Client: The target is large ribosomal subunit protein uL18: MITKLDKNASRKKRHARVRSKIAGTAQRPRLNVFRSNKYIYAQLIDDMNGVTLASASSMEKDFSVESTGNVEAATKVGETIAKRATENGLKSVVFDRGGYLYHGRVKALAEAARENGLQF

The starting minibinder is: SREARDIAEVARVASPMFKQMGVKDEPEIIAEATRKARGRVRKGMSYEDIAYLYQAIAISILERRRAQ

Predicted complex (target, then binder):
């Protein structure tokens, strides 16, 4: 009989393995999303060289939004990271939802990034 | 240890993000995040798990310092 604890441990183990399979490269960096209670962060990461190629967040001083942690802010972060990616000659990325479900703010960021030129 | 070397590498990768954001106290945040990550890392954690842990710690420190 599988207990709730055994099932939860199995899910966490599988989740960690999936994350390790989405490593970014210089040509196809990993679009990583992190959100806090106040802010939303995105990075394009080259895992092979261990560098961040571009970043964007709603903490930046020039971010003109009413709130820094809502769906509108996430959309603006997605637009910004895609623009910065394009400025660095990047188009294809691997999306890393950072352990978050694909809805709400994470979805808004990803959809805005796609609409502004990133492919994933 | 390998985990300690991975923390140092993750810190090196995180520094450009803070600098690009205009974070003036970046060196202090990186130092504190590195110290805290060393206290929380467990033997056998992958580089990716260590990077996630570090990012969560560093951003928490950044936001605490910016809260007024």
């Amino acid at each position: 009989m599988i207990t709730k604890l055994d099932k939860n441990a199995s899910r966490k183990k599988r989740h960690a393995r999936v994350r390790s399979k989405i490593a970014g490269t210089a040509q196809r960096p990993r679009l990583n999303v992190f959100r806090s209670n106040k802010y939303i962060y995105a990075q394009l990461i080259d895992d092979m060289n261990g560098v961040t190629l571009a970043s964007a967040s709603s903490m930046e001083k020039d971010f003109s939004v009413e709130s820094t942690g809502n769906v509108e802010a996430a959309t603006k972060v997605g637009e910004t990271i895609a623009k910065r990616a394009t400025e660095n000659g990047l188009k294809s990325v691997v999306f890393d939802r950072g352990g978050y479900l694909y809805h709400g703010r994470v979805k808004a960021l990803a959809e805005a990034a796609r609409e502004n030129g990133l492919q994933f | 240890s390998r985990e300690a070397r991975d923390i140092a590498e993750v810190a090196r990768v995180a520094s450009p993000m803070f600098k690009q954001m205009g974070v003036k106290d970046e060196p202090e945040i990186i130092a504190e995040a590195t110290r805290k990550a060393r206290g929380r890392v467990r033997k056998g954690m992958s580089y990716e798990d260590i990077a996630y842990l570090y990012q969560a710690i560093a951003i928490s420190i950044l936001e605490r310092r910016r809260a007024q």

Consultant: All the structures and binding outcomes discussed here are computed predictions, and none is an experimental measurement.

Client: The first candidate has Q55S in the binder's third helix. How does it compare with the start?

Consultant: Predicted affinity decreases. Serine shortens the polar side chain, but neither design has a reliable placement on the target, so contacts cannot explain the result. The start remains the parent sequence, the best design so far.

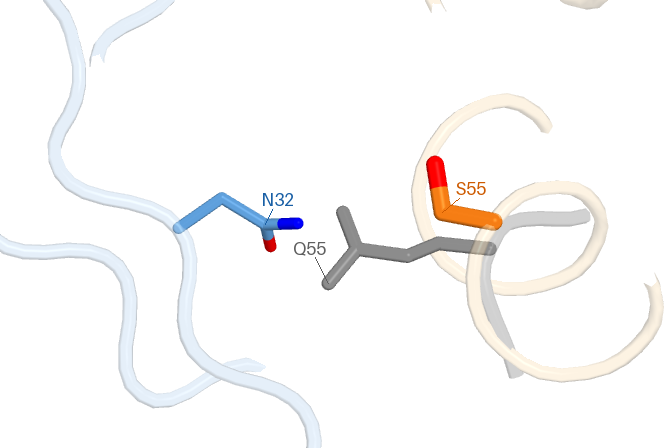
Binder Q55S near target N32, with the old binder overlaid on the new pose, the old side chain in gray, the new one in orange and the target residue in blue. These views use one predicted model apiece and draw its polar contacts as dashes; the text counts only contacts that most of the models share.

Client: What about M17V, in the binder's first helix?

Consultant: The calculation disfavors it. Valine is β-branched and generally suits a helix less well than methionine, which may matter, but there is no dependable model of the complex to consult.

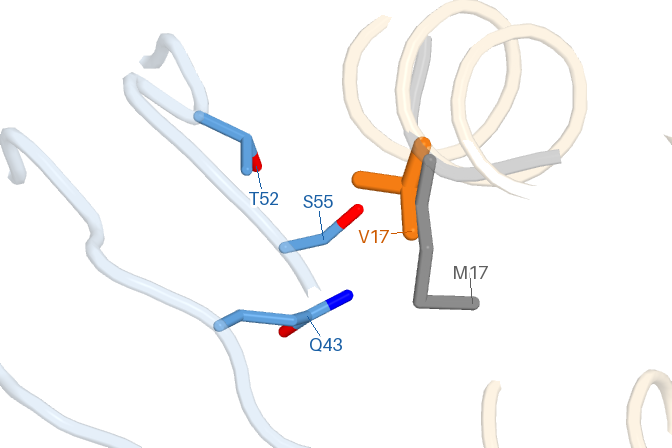
Binder M17V with target Q43, T52 and S55, the old binder overlaid on the new pose.

Client: And E63D, in the third helix?

Consultant: It is predicted to impair binding. The side chain keeps its charge and loses a carbon of reach. With the binder's position uncertain, I cannot name a lost interaction.

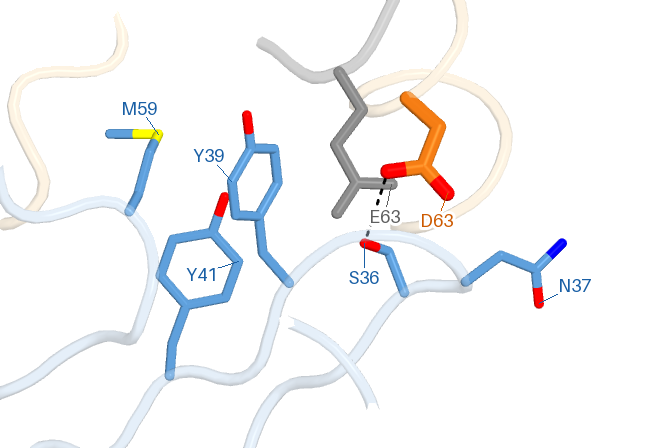
Binder E63D with target S36, N37, Y39, Y41 and M59.

Client: What does V13N do in the first helix?

Consultant: Predicted affinity is about the same, so the parent sequence stays. A small hydrophobic group becomes a polar amide, and neither version docks convincingly.

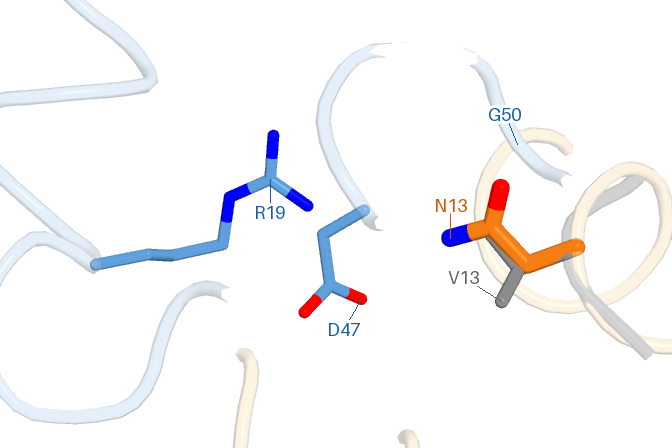
Binder V13N with target R19, D47 and G50, the old binder superimposed on the new pose.

Client: How does I59W fare in the third helix?

Consultant: It is expected to reduce affinity. Tryptophan is much bulkier than isoleucine, though the models are too uncertain to show whether crowding is responsible.

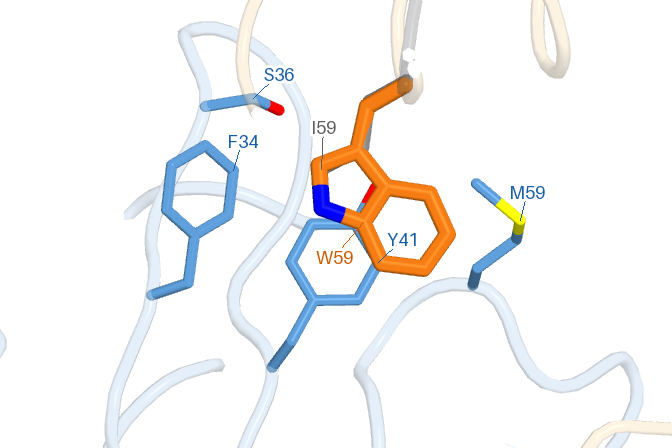
Binder I59W with target F34, S36, Y41 and M59, the old binder overlaid on the new pose.

Client: And E63I, along the same helix?

Consultant: Predicted affinity is lower. This replacement trades a carboxylate for a hydrocarbon, again without a trustworthy interface to interpret. The parent sequence is still the start.

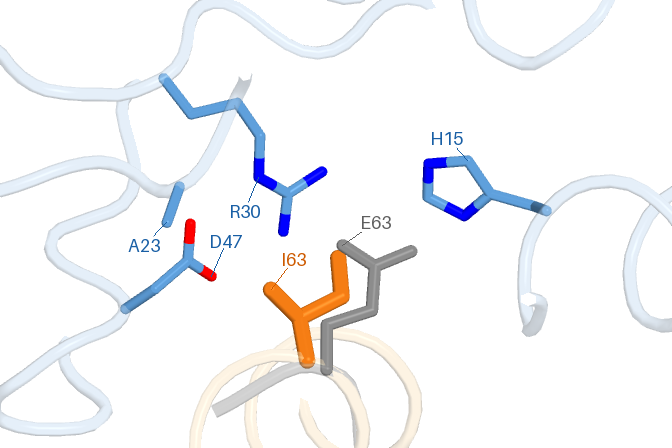
Binder E63I with target H15, A23, R30 and D47, the old binder superimposed on the new pose.

Client: What happens with E48M, early in the third helix?

Consultant: Predicted affinity increases greatly. The binder now takes a well-defined position, with its M48 resting against target I22 and R30. Methionine is flexible and nonpolar, a plausible match for isoleucine and the hydrocarbon stem of arginine. Glutamate might seem a natural partner for target R30, but burying its charge beside target I22 could be costly. This candidate becomes the parent sequence.

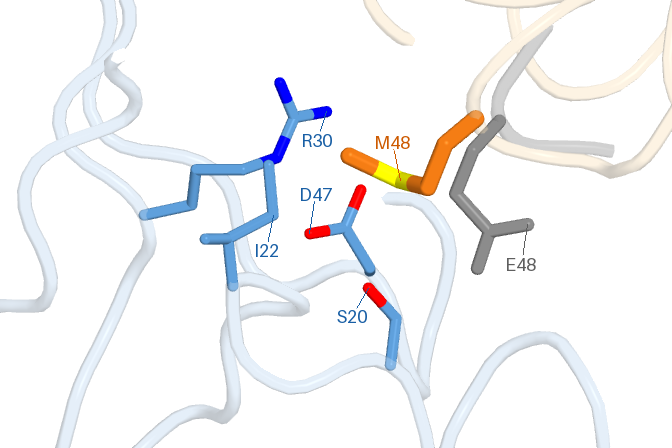
Binder E48M with target S20, I22, R30 and D47.

Client: On that background, what does M21A do in the first helix?

Consultant: It is strongly disfavored by the calculation. Binder M21 lies against target Y41, S57 and M59, whereas alanine reaches only M59. Elsewhere, binder E9 loses its salt bridge to target R17, and binder M48 loses contact with target I22. The long side chain may help seat the whole binder, and it is kept.

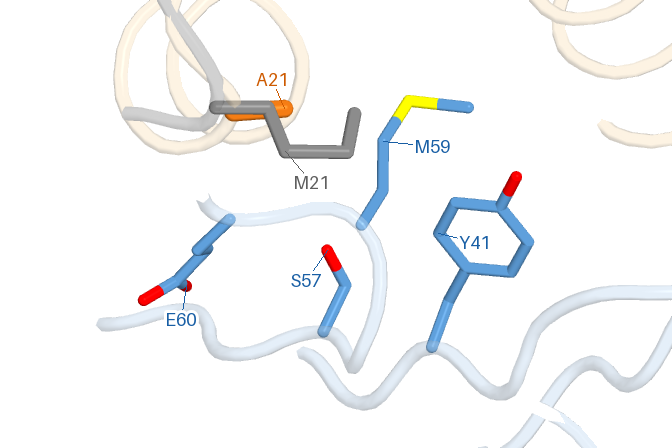
Binder M21A with target Y41, S57, M59 and E60.

Client: How about Y52T, in the third helix?

Consultant: That replacement is predicted to impair binding. Binder Y52 sits against target D96 and hydrogen bonds to it, while threonine makes no consistent contact with the target. Both carry a hydroxyl, but threonine presumably lacks the reach that the aromatic ring provides. The tyrosine stays.

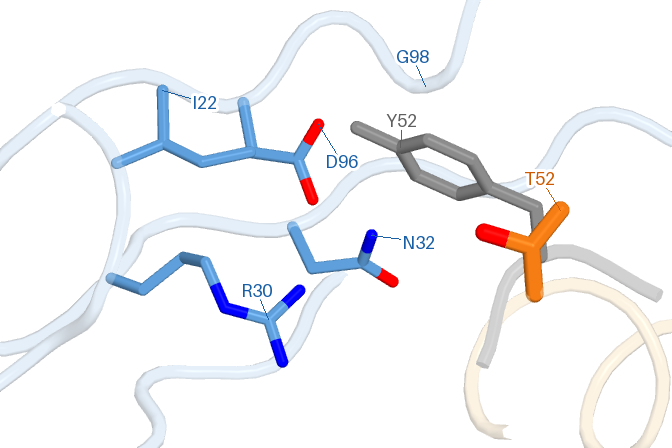
Binder Y52T with target I22, R30, N32, D96 and G98.

Client: What is the result for E9I/V13I, both in the first helix?

Consultant: Predicted affinity is higher. Binder E9 forms a salt bridge with target R17, and it both touches target G50 and hydrogen bonds to its backbone. Binder I9 only grazes that glycine. Binder I13 keeps valine's backbone hydrogen bonds to target Q43 and T52 and its packing against target I45 and G50, and it also reaches target V51. Meanwhile, binder Y47 gains a hydrogen bond to target D47 and loses its packing against target R17.

The added nonpolar contact may outweigh the lost salt bridge, but the replacements arrive together, so neither can take the credit alone. Both enter the parent sequence.

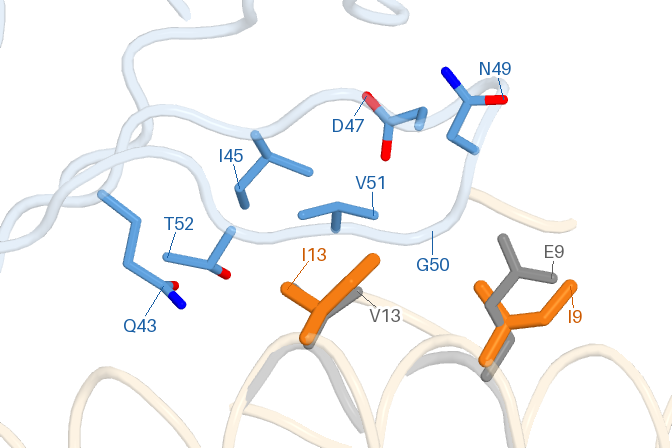
Binder E9I/V13I with target Q43, I45, D47, N49, G50, V51 and T52.

Client: What about I59K, in the third helix?

Consultant: Predicted affinity decreases sharply. Binder I59 nestles against the aromatic rings of target F34 and Y41, and with lysine the binder no longer has a reliable placement. A charged group is probably hard to accommodate on that hydrophobic patch. The parent sequence keeps isoleucine.

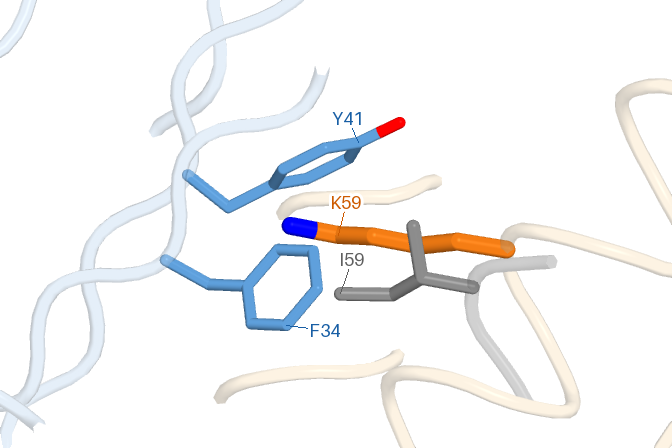
Binder I59K with target F34 and Y41, the candidate overlaid on the parent sequence's pose.

Client: How does E63I behave in the current parent sequence?

Consultant: It is expected to reduce affinity greatly. Binder E63 hydrogen bonds to target S36 and Y41 and lies against target Y39. Isoleucine has no side-chain acceptor for those hydroxyls and only brushes target S36, Y41 and M59. Binder M17 gains contact with target F34, apparently without compensating, so glutamate stays. A need for both polarity and reach would also fit the earlier E63D and E63I results, although their geometry is uncertain.

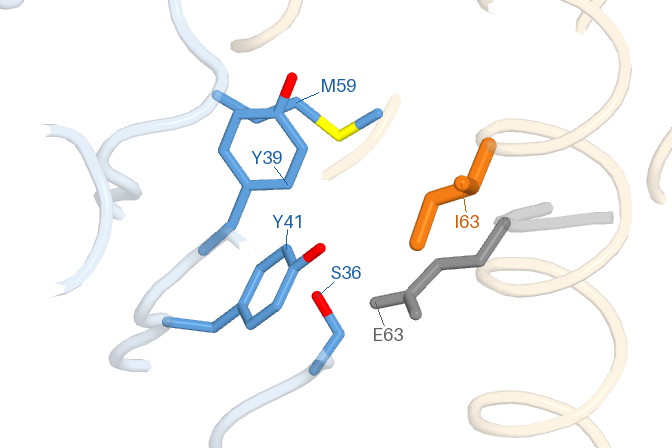
Binder E63I with target S36, Y39, Y41 and M59.

Client: And M21R, in the first helix?

Consultant: Predicted affinity is much lower. Binder M21 here contacts target Y41, S57, M59 and E60, while the arginine candidate has no convincing docked arrangement. Arginine is long and could in principle pair with target E60, yet it fares badly, as alanine does. I infer that this position prefers length and nonpolar character together. Methionine is retained.

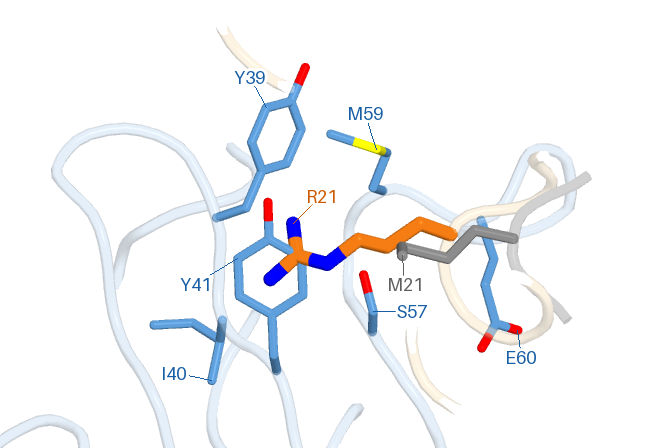
Binder M21R with target Y39, I40, Y41, S57, M59 and E60, the candidate overlaid on the parent sequence's pose.

Client: What does Q55I do in the third helix?

Consultant: It leaves predicted affinity essentially unchanged. Binder Q55 hydrogen bonds to target N32 and rests against target F34, and isoleucine keeps only the contact with the ring. Either that hydrogen bond adds little, or a more hydrophobic side chain offsets its loss. The parent sequence keeps glutamine.

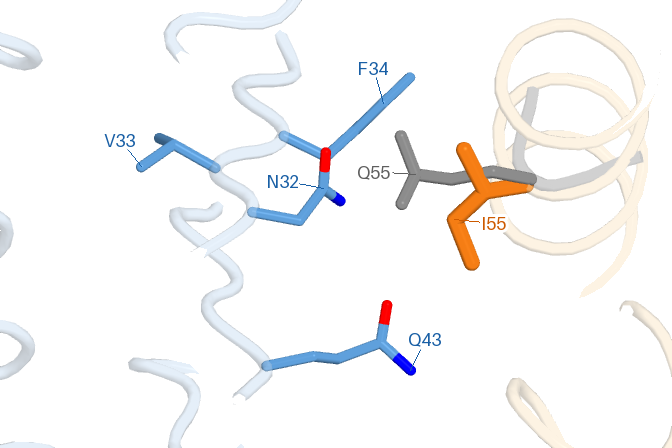
Binder Q55I with target N32, V33, F34 and Q43.

Client: How does P16T fare in the first helix?

Consultant: The calculation favors it. Binder P16 sits against target T52, whereas threonine contacts target V51 and hydrogen bonds to the backbone of target T52. Its neighbors adjust too: binder M17 now touches target T52, and binder Q20 bonds to that residue's backbone and meets target A54. In exchange, binder I13 loses its backbone hydrogen bond to target Q43, binder Q20 leaves target R84, and binder M21 leaves target Y41.

Unlike proline, threonine can donate hydrogen bonds, and removing the ring may let the helix settle better along this target strand. The replacement joins the parent sequence.

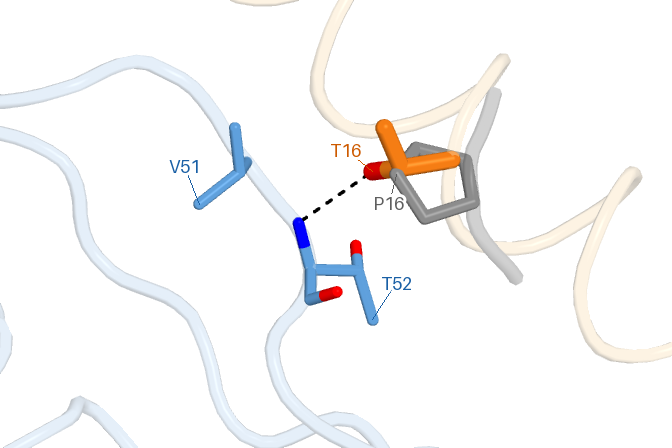
Binder P16T with target V51 and T52, the old binder superimposed on the new pose.

Client: What about Q55N, in the third helix?

Consultant: Predicted affinity holds about level. In this parent sequence, binder Q55 hydrogen bonds to target N32 and Q43 and lies against target F34. The shorter asparagine only skims those residues, and binder R12 also loses its hydrogen bond to the backbone of target G50. The contacts do not explain why these losses cost so little. The replacement is not carried forward.

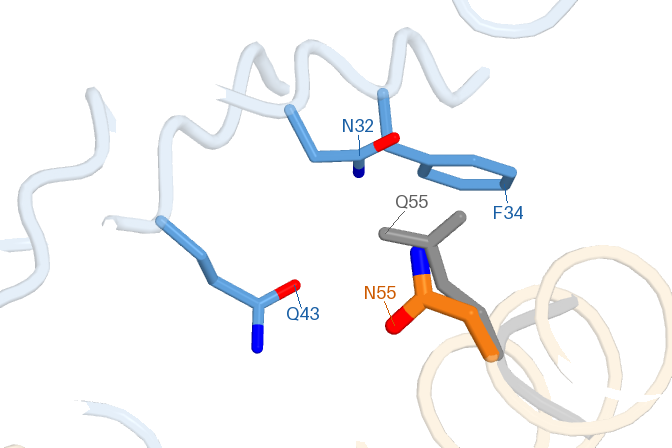
Binder Q55N with target N32, F34 and Q43.

Client: Which design ranks best overall?

Consultant: The one carrying E9I/V13I/P16T/E48M, which has a confidently modelled interface and much higher predicted affinity than the start. Its sequence is: SREARDIAIVARIASTMFKQMGVKDEPEIIAEATRKARGRVRKGMSYMDIAYLYQAIAISILERRRAQ

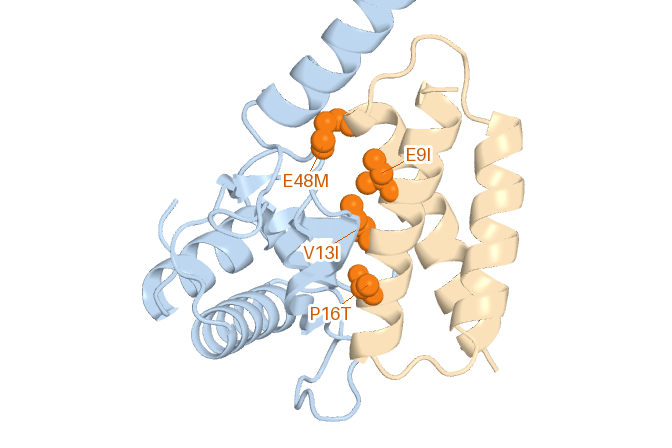
The whole final complex, with the target in pale blue, the binder in pale orange and the E9I/V13I/P16T/E48M side chains as orange spheres.

Client: So what does this target want from a binder?

Consultant: The predictions favor a binder whose first and third helices cover the target's strands and nearby loops, with hydrophobic anchors flanked by hydrogen bonds. On the third helix, they favor methionine at binder position 48 against target I22 and R30, the replacement with the largest predicted gain, and isoleucine at 59 against target F34 and Y41. They also favor polar groups with enough reach: binder Y52 for target D96, and binder E63 for target S36 and Y41. Binder position 55 is more tolerant, with isoleucine and asparagine each about matching glutamine, though serine is disfavored in the starting design.

On the first helix, the calculation favors isoleucines at binder positions 9 and 13 as a pair, with the latter covering target I45, G50 and V51. It prefers threonine to proline at 16, where the binder can hydrogen bond to the backbone of target T52. Methionine is preferred at binder position 21, although those comparisons precede P16T and it is not among the best design's main contacts.

The replacements to avoid, according to these predictions, are those that put a positive charge at binder position 21 or 59, shorten the side chain at 21, 52 or 63, or swap the carboxylate at 63 for a hydrocarbon. Tryptophan at 59 and valine at 17 are also disfavored, though only in the starting background, where no reliable structure shows why.